The starting design is a nanobody that sits against the phenylacetic acid degradation protein from Bacteroidota, touching it with both its framework and its CDR3 loop. All structures and outcomes here come from computer prediction, and none has been measured in the lab.

Target: MEDRLKRLEQILKKDRFANHNEIRLVSVGIGTAVAEMPVSEKHLNGVNIIQGGALFTLADFAFAAASNSHGRIAVATQANITFFKGISSGKLTAVAKELNSGKTLSHYSVDIVDEKGVKIAYFTGAAFLKGEY

Starting binder: QVQLVESGGGVVQAGGSLRLSCAASGSVGNIEIMAWYRQAPGNVRRLVAAIKVRDGKTNYEDSVRGRFTISRDNAENTVSLQMNSLKPEDTAIYYCNVLAVDRERNYIRISWGQGTQVTVSS

Predicted complex (target, then binder):
């Protein structure tokens, strides 16, 4: 059991796109995960606010950690993001949690918040559950 | 904002017991979940146990189920972790954790304690 979470953490540490964006895993629970990303110039769009793709990448990373935390391989089949607020600096926190889990499908939400807890974006994802990893 | 003060860590022999405590202060009315996480070297923080404030439902990581008990004192906003039958693999820094949600103000905040070391010797 614990070896499977260690494997998940190692796989996530090898995510080159997440690493390029300086995304890191803070915690993993049972169908939950917390990740964070500092916002710097490389994350900004042409009007100097955070790029929507960077927010998606952070949320998707937290979603992957949460959906795979049960010891079964979870493959994303759907994702949606809603953007609430632009920011240009600080640290973002993605809070992923399980909404529902059936035999073959599971659903997750990810709240992205700033350092004051203000919601920046909201992500939902669906994952297809496969065998153990 | 929620401030967390942890206590109760230390060194104990395998098979022994410890009780961790965490007192929450500040804006405690919006707390939805109180939890204990632990972090061993080379790992991220992993959930040990959580308790929902509203209904008292608990959730435990498999390796501690039956050995650890999370409990909460509503009057003092204190969460405790009773750890029995301790094993060397329970050695870690233990963190108190709080999730606060204010749906009216569209607010979500995660707070962490400073961490307390638990060391279980053979």

Numbering runs sequentially along each chain rather than by an antibody scheme. In the framework, binder Arg45 and Leu47 pair backbone to backbone with the target strand holding Val26 and Val28, while binder Arg46 forms a salt bridge with target Glu9. In CDR3, binder Asn106 and Arg109 reach target Lys119 and Lys116, binder Ile108 pairs with the backbone of target Gly117, and binder Ile110 rests on target Val34 and Val95.

## Trial 1: N106L, I108N, R109G

These edits replace the binder's Asn106, Ile108 and Arg109, which hold the target's Lys119, Asp111, Gly117 and Lys116. The variant scores far below the start. The pose shifts: Asn108 hydrogen-bonds to target Lys97 and Asp111, but the Gly117 pairing disappears and Gly109 makes no steady contact. The new bonds may not repay these losses.

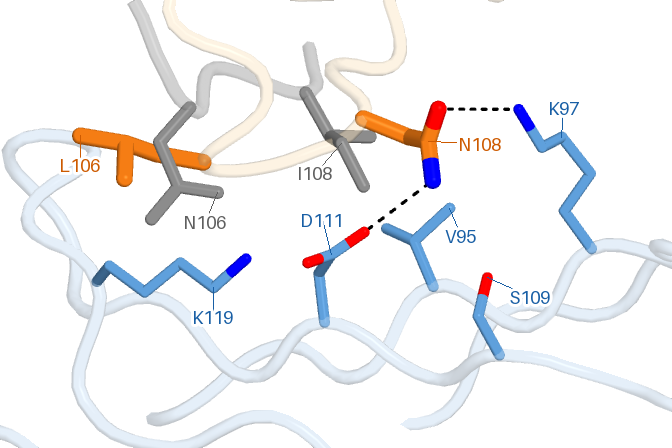
I108N and N106L near target Lys97, Asp111 and Lys119, with old side chains gray, new ones orange and target residues blue. Dashes in these pictures mark polar contacts in a single prediction; the text follows the consensus of the predictions, so the two can differ.

## Trial 2: I108H

Binder Ile108 lies against target Asp111 and Lys119 and pairs with Gly117. With histidine there, predicted affinity is higher, making this the best design so far. In a shifted pose, His108 packs against and hydrogen-bonds to target Lys97, and binder Glu32 gains a salt bridge to that lysine. These polar contacts plausibly outweigh binder Asn106 losing target Lys119.

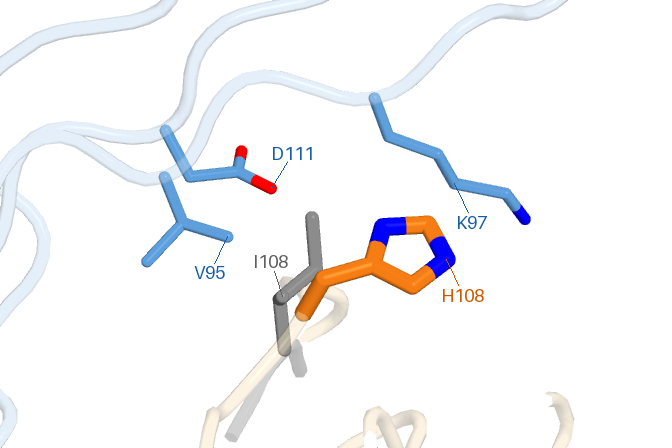
I108H beside target Val95, Lys97 and Asp111.

## Trial 3: Y107R

In the His108 design, binder Tyr107 covers target Asp111, Val113, Gly117 and Lys119. Arginine in its place scores far below that design. Arg107 reaches only target Gly117 and the Lys116 backbone, the pose moves, and binder Glu32 loses its salt bridge. The broad aromatic ring probably supported the arrangement that came with His108.

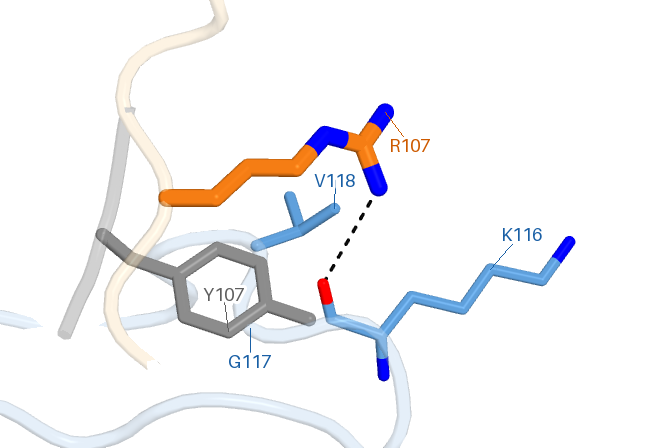
Y107R beside target Lys116, Gly117 and Val118.

## Trial 4: R54A, Y107R, H108I

The same tyrosine is replaced, binder His108 on target Lys97 reverts to isoleucine, and CDR2's Arg54, which has no steady contact, becomes alanine. The variant scores above the His108 design and becomes the best design so far. The pose shifts, the original contacts of binder positions 106, 108 and 109 return, and Arg107 lies on target Gly117 and Val118. Arginine's effect at 107 evidently depends on the other residues, though the contributions of R54A and H108I cannot be separated.

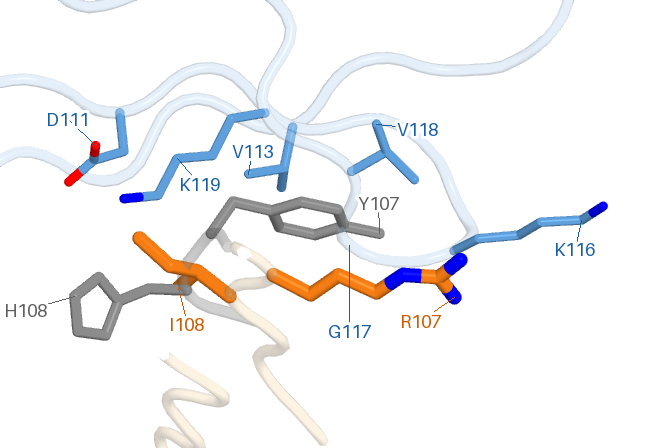
H108I and Y107R near target Asp111, Gly117, Val118 and Lys119.

## Trial 5: L99V, N106D, R107W, R109Y

Binder Leu99 has no steady contact, while Asn106, Arg107 and Arg109 line the target's loop from Lys116 to Lys119. Replacing all four leaves predicted affinity far lower. The model cannot place this variant reliably, so there are no new contacts to explain the drop.

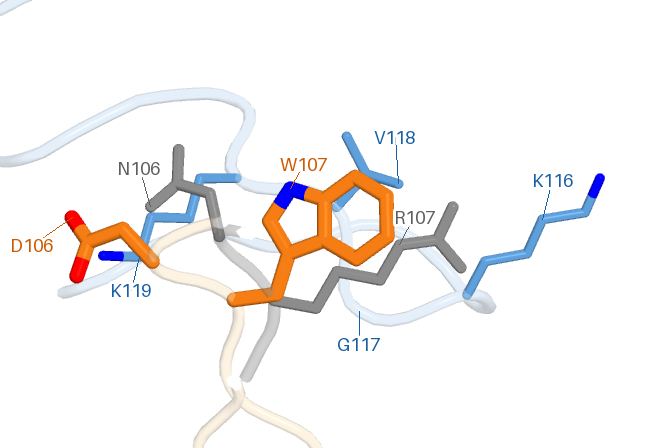
R107W and N106D overlaid on the earlier pose, near target Lys116 to Lys119.

## Trial 6: N59D, R107H, I108L, I110V

Binder Asn59 grazes target Ile30, Arg107 and Ile108 flank target Gly117, and Ile110 covers target Val34 and Val95. The variant scores level with the best design so far, which is retained. His107 keeps arginine's contacts, Leu108 keeps the backbone pairing and reaches target Val95 and Val113, and the smaller Val110 touches only Val95. Similar nonpolar side chains seem acceptable at 108 and 110.

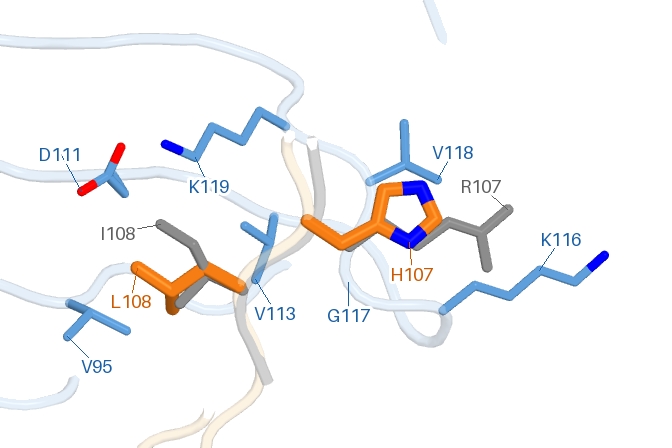
I108L and R107H near target Val95, Asp111, Val113, Gly117 and Val118.

## Trial 7: N30H

Binder Asn30, in CDR1, has no steady contact with the target. Histidine leaves predicted affinity essentially unchanged and is not kept. It makes no lasting contact either, which likely explains the indifference.

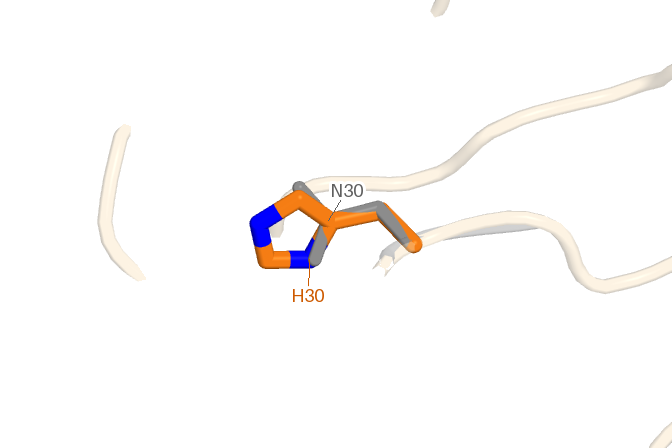
N30H, with no target residue close enough to draw.

## Trial 8: N59E, L99Y, R107P, I110S

Binder Asn59 and Leu99 touch little or nothing, whereas Arg107 meets target Gly117 and Val118, and Ile110 meets target Val34 and Val95. This combination scores far below the best design so far. No dependable pose emerges. Proline could distort CDR3 and serine is a poor partner for two valines, but both explanations are conjecture.

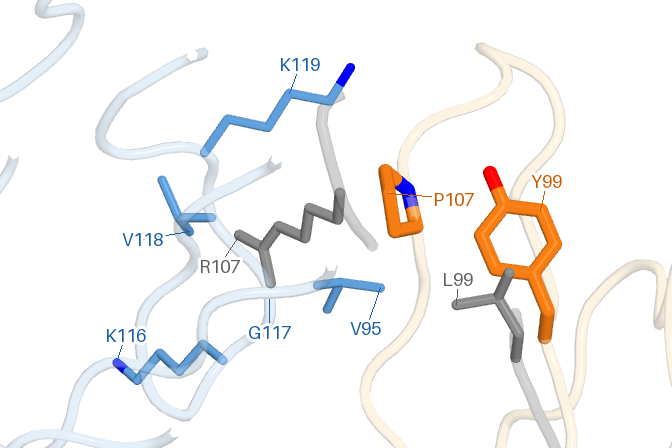
R107P and L99Y overlaid on the earlier pose, near target Val95, Gly117 and Val118.

## Trial 9: N106Y, R107I, R109E

The edits remove three binder side chains that follow the target's Lys116 to Lys119 loop. Predicted affinity is far lower. Tyr106 holds target Lys119 only through the backbone, Ile107 touches just Gly117, and Glu109 merely brushes Lys116. Placing an acid near a lysine yields no salt bridge here, and the thinner coverage of the loop may be the cost.

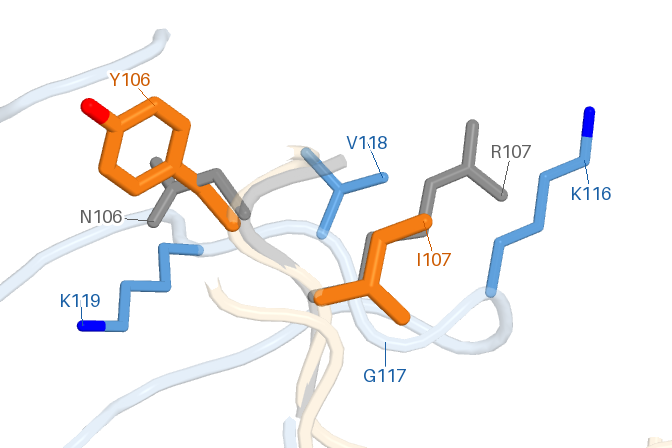
N106Y and R107I beside target Lys116 to Lys119.

## Trial 10: N106Q, R107Q, I108L, R109F

Four consecutive binder residues change, together covering target Asp111 and Lys116 through Lys119. The result falls far below the best design so far. Its placement is too uncertain to read contacts from. Leu108 was tolerated in trial 6, so suspicion leans toward the other edits or the combination.

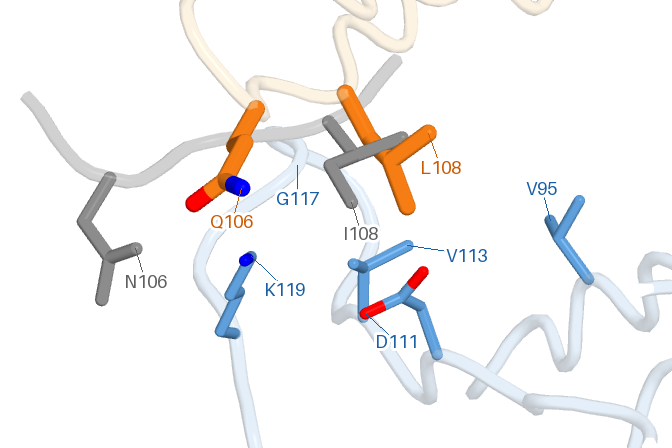
I108L and N106Q near target Asp111, Val113, Gly117 and Lys119.

## Trial 11: N59F, L99W, N106Q, R109W

Binder Asn59 and Leu99 contribute little contact, while Asn106 and Arg109 hydrogen-bond to target Lys119 and the Lys116 backbone. The variant scores below the best design so far. Trp99 reaches target Thr32 and Val95, Trp109 lies on Lys116 and Gly117, and Gln106 still bonds to Lys119, but binder Ile110 loses target Val34. The bulky rings may displace existing packing as they add their own.

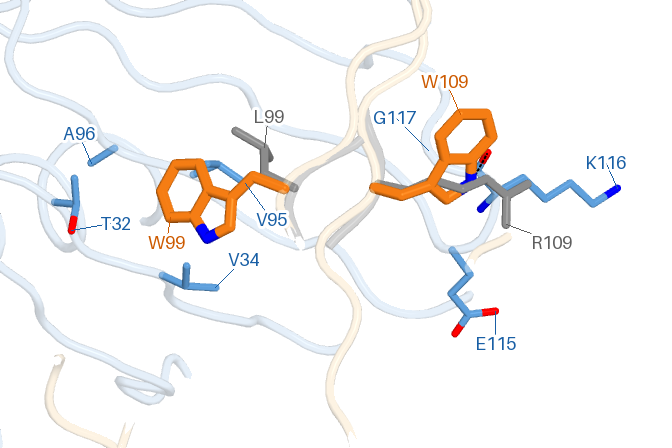
R109W and L99W near target Thr32, Val34, Val95, Lys116 and Gly117.

## Trial 12: L99F, I108L, R109S, I110L

Alongside the uninvolved binder Leu99, these edits replace Ile108 at target Asp111 and Gly117, Arg109 at Lys116, and Ile110 on the two valines. Predicted affinity is about the same, and nothing is carried forward. Phe99 meets target Lys97, Leu108 preserves the backbone pairing, and Leu110 touches Val34. Ser109 has no steady contact, so arginine appears dispensable in this setting.

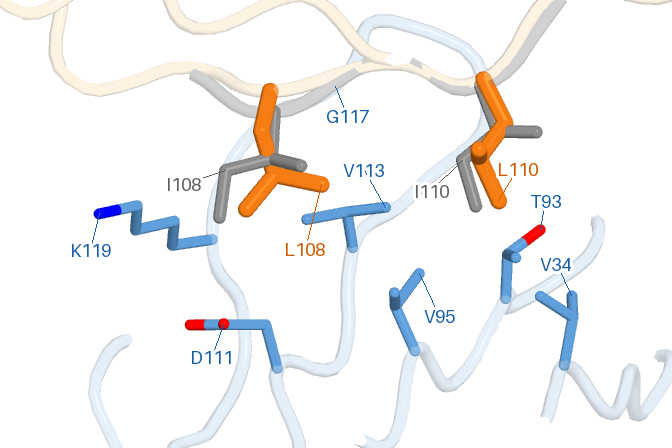
I108L and I110L near target Val34, Val95, Asp111 and Val113.

## Trial 13: L99F, N106R, R107T, R109H

Binder Leu99 changes again, with the three residues touching target Lys119, Val118, Gly117 and Lys116. The variant roughly ties the best design so far, which stays in place. Thr107 retains target Gly117 and Val118, while Arg106 and His109 only skim the loop. Phe99 packs against target Lys97 and may compensate, although no trial tests it alone.

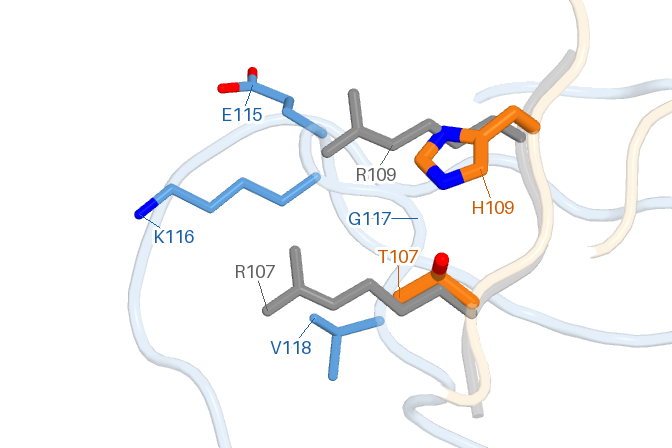
R107T and R109H beside target Glu115 to Val118.

## Trial 14: L99K, R107Y, R109G

Binder Leu99 makes no steady contact, Arg107 lies on target Gly117 and Val118, and Arg109 holds target Lys116. With these three replaced, predicted affinity is far lower. The model finds no trustworthy pose. Glycine might leave CDR3 too flexible, as it might have in trial 1, but neither trial isolates it.

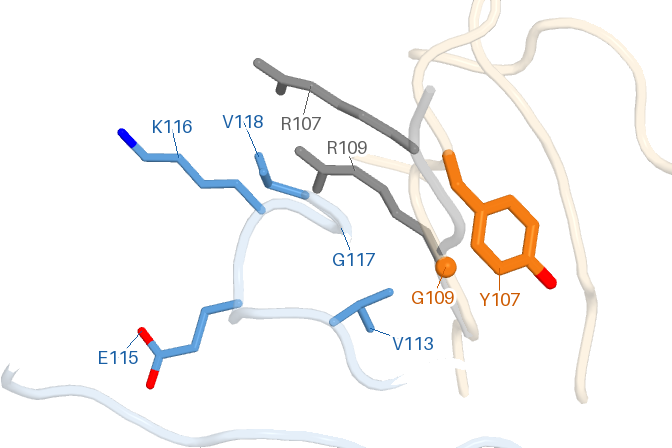
R107Y and R109G overlaid on the earlier pose, near target Val113 and Glu115 to Val118.

## Trial 15: E32D, L99K, A100Q, I110L

Binder Glu32, Leu99 and Ala100 have no steady contacts in the best design so far, while Ile110 sits on target Val34 and Val95. The variant scores above that design and replaces it. Leu110 keeps both valines, Asp32 and Gln100 make no lasting contact, and Lys99 approaches the like-charged target Lys97. These contacts do not explain the gain, and no single edit can be credited.

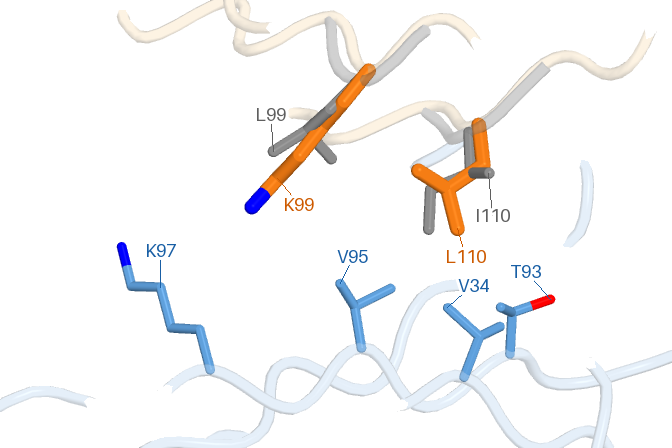
I110L and L99K near target Val34, Thr93, Val95 and Lys97.

The trial 15 design is the best overall, carrying E32D, R54A, L99K, A100Q, Y107R and I110L. Its modelled interface is confident, and its predicted affinity is far higher than the start's.

Final binder: QVQLVESGGGVVQAGGSLRLSCAASGSVGNIDIMAWYRQAPGNVRRLVAAIKVADGKTNYEDSVRGRFTISRDNAENTVSLQMNSLKPEDTAIYYCNVKQVDRERNRIRLSWGQGTQVTVSS

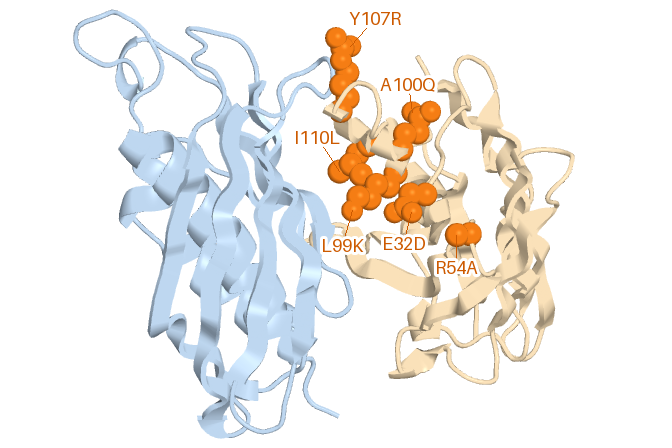
The final complex, with the target pale blue, the binder pale orange and changed side chains as orange spheres.

The predictions favor a binder that holds two areas of this target. On the framework side, binder Arg45 and Leu47 pair with the target strand at Val26 and Val28, and binder Arg46 offers a positive charge to target Asp3 and Glu9. These positions were never edited, so their alternatives are untested.

In CDR3, the predictions favor isoleucine or leucine at binder position 108, with its backbone paired to target Gly117; histidine also served, in another pose and alongside Tyr107. Position 110 suits an aliphatic side chain against target Val34 and Val95. With Ile108 or Leu108, position 107 can cover target Gly117 and Val118 using arginine, histidine or threonine. Asn106 and Arg109 are the safest partners for target Lys119 and Lys116, since replacing both usually accompanied lower predicted affinity. The predictions argue against rewriting much of this stretch at once and, more tentatively, against glycine or aromatic bulk such as tryptophan at 109, proline at 107 and serine at 110, each seen only alongside other edits.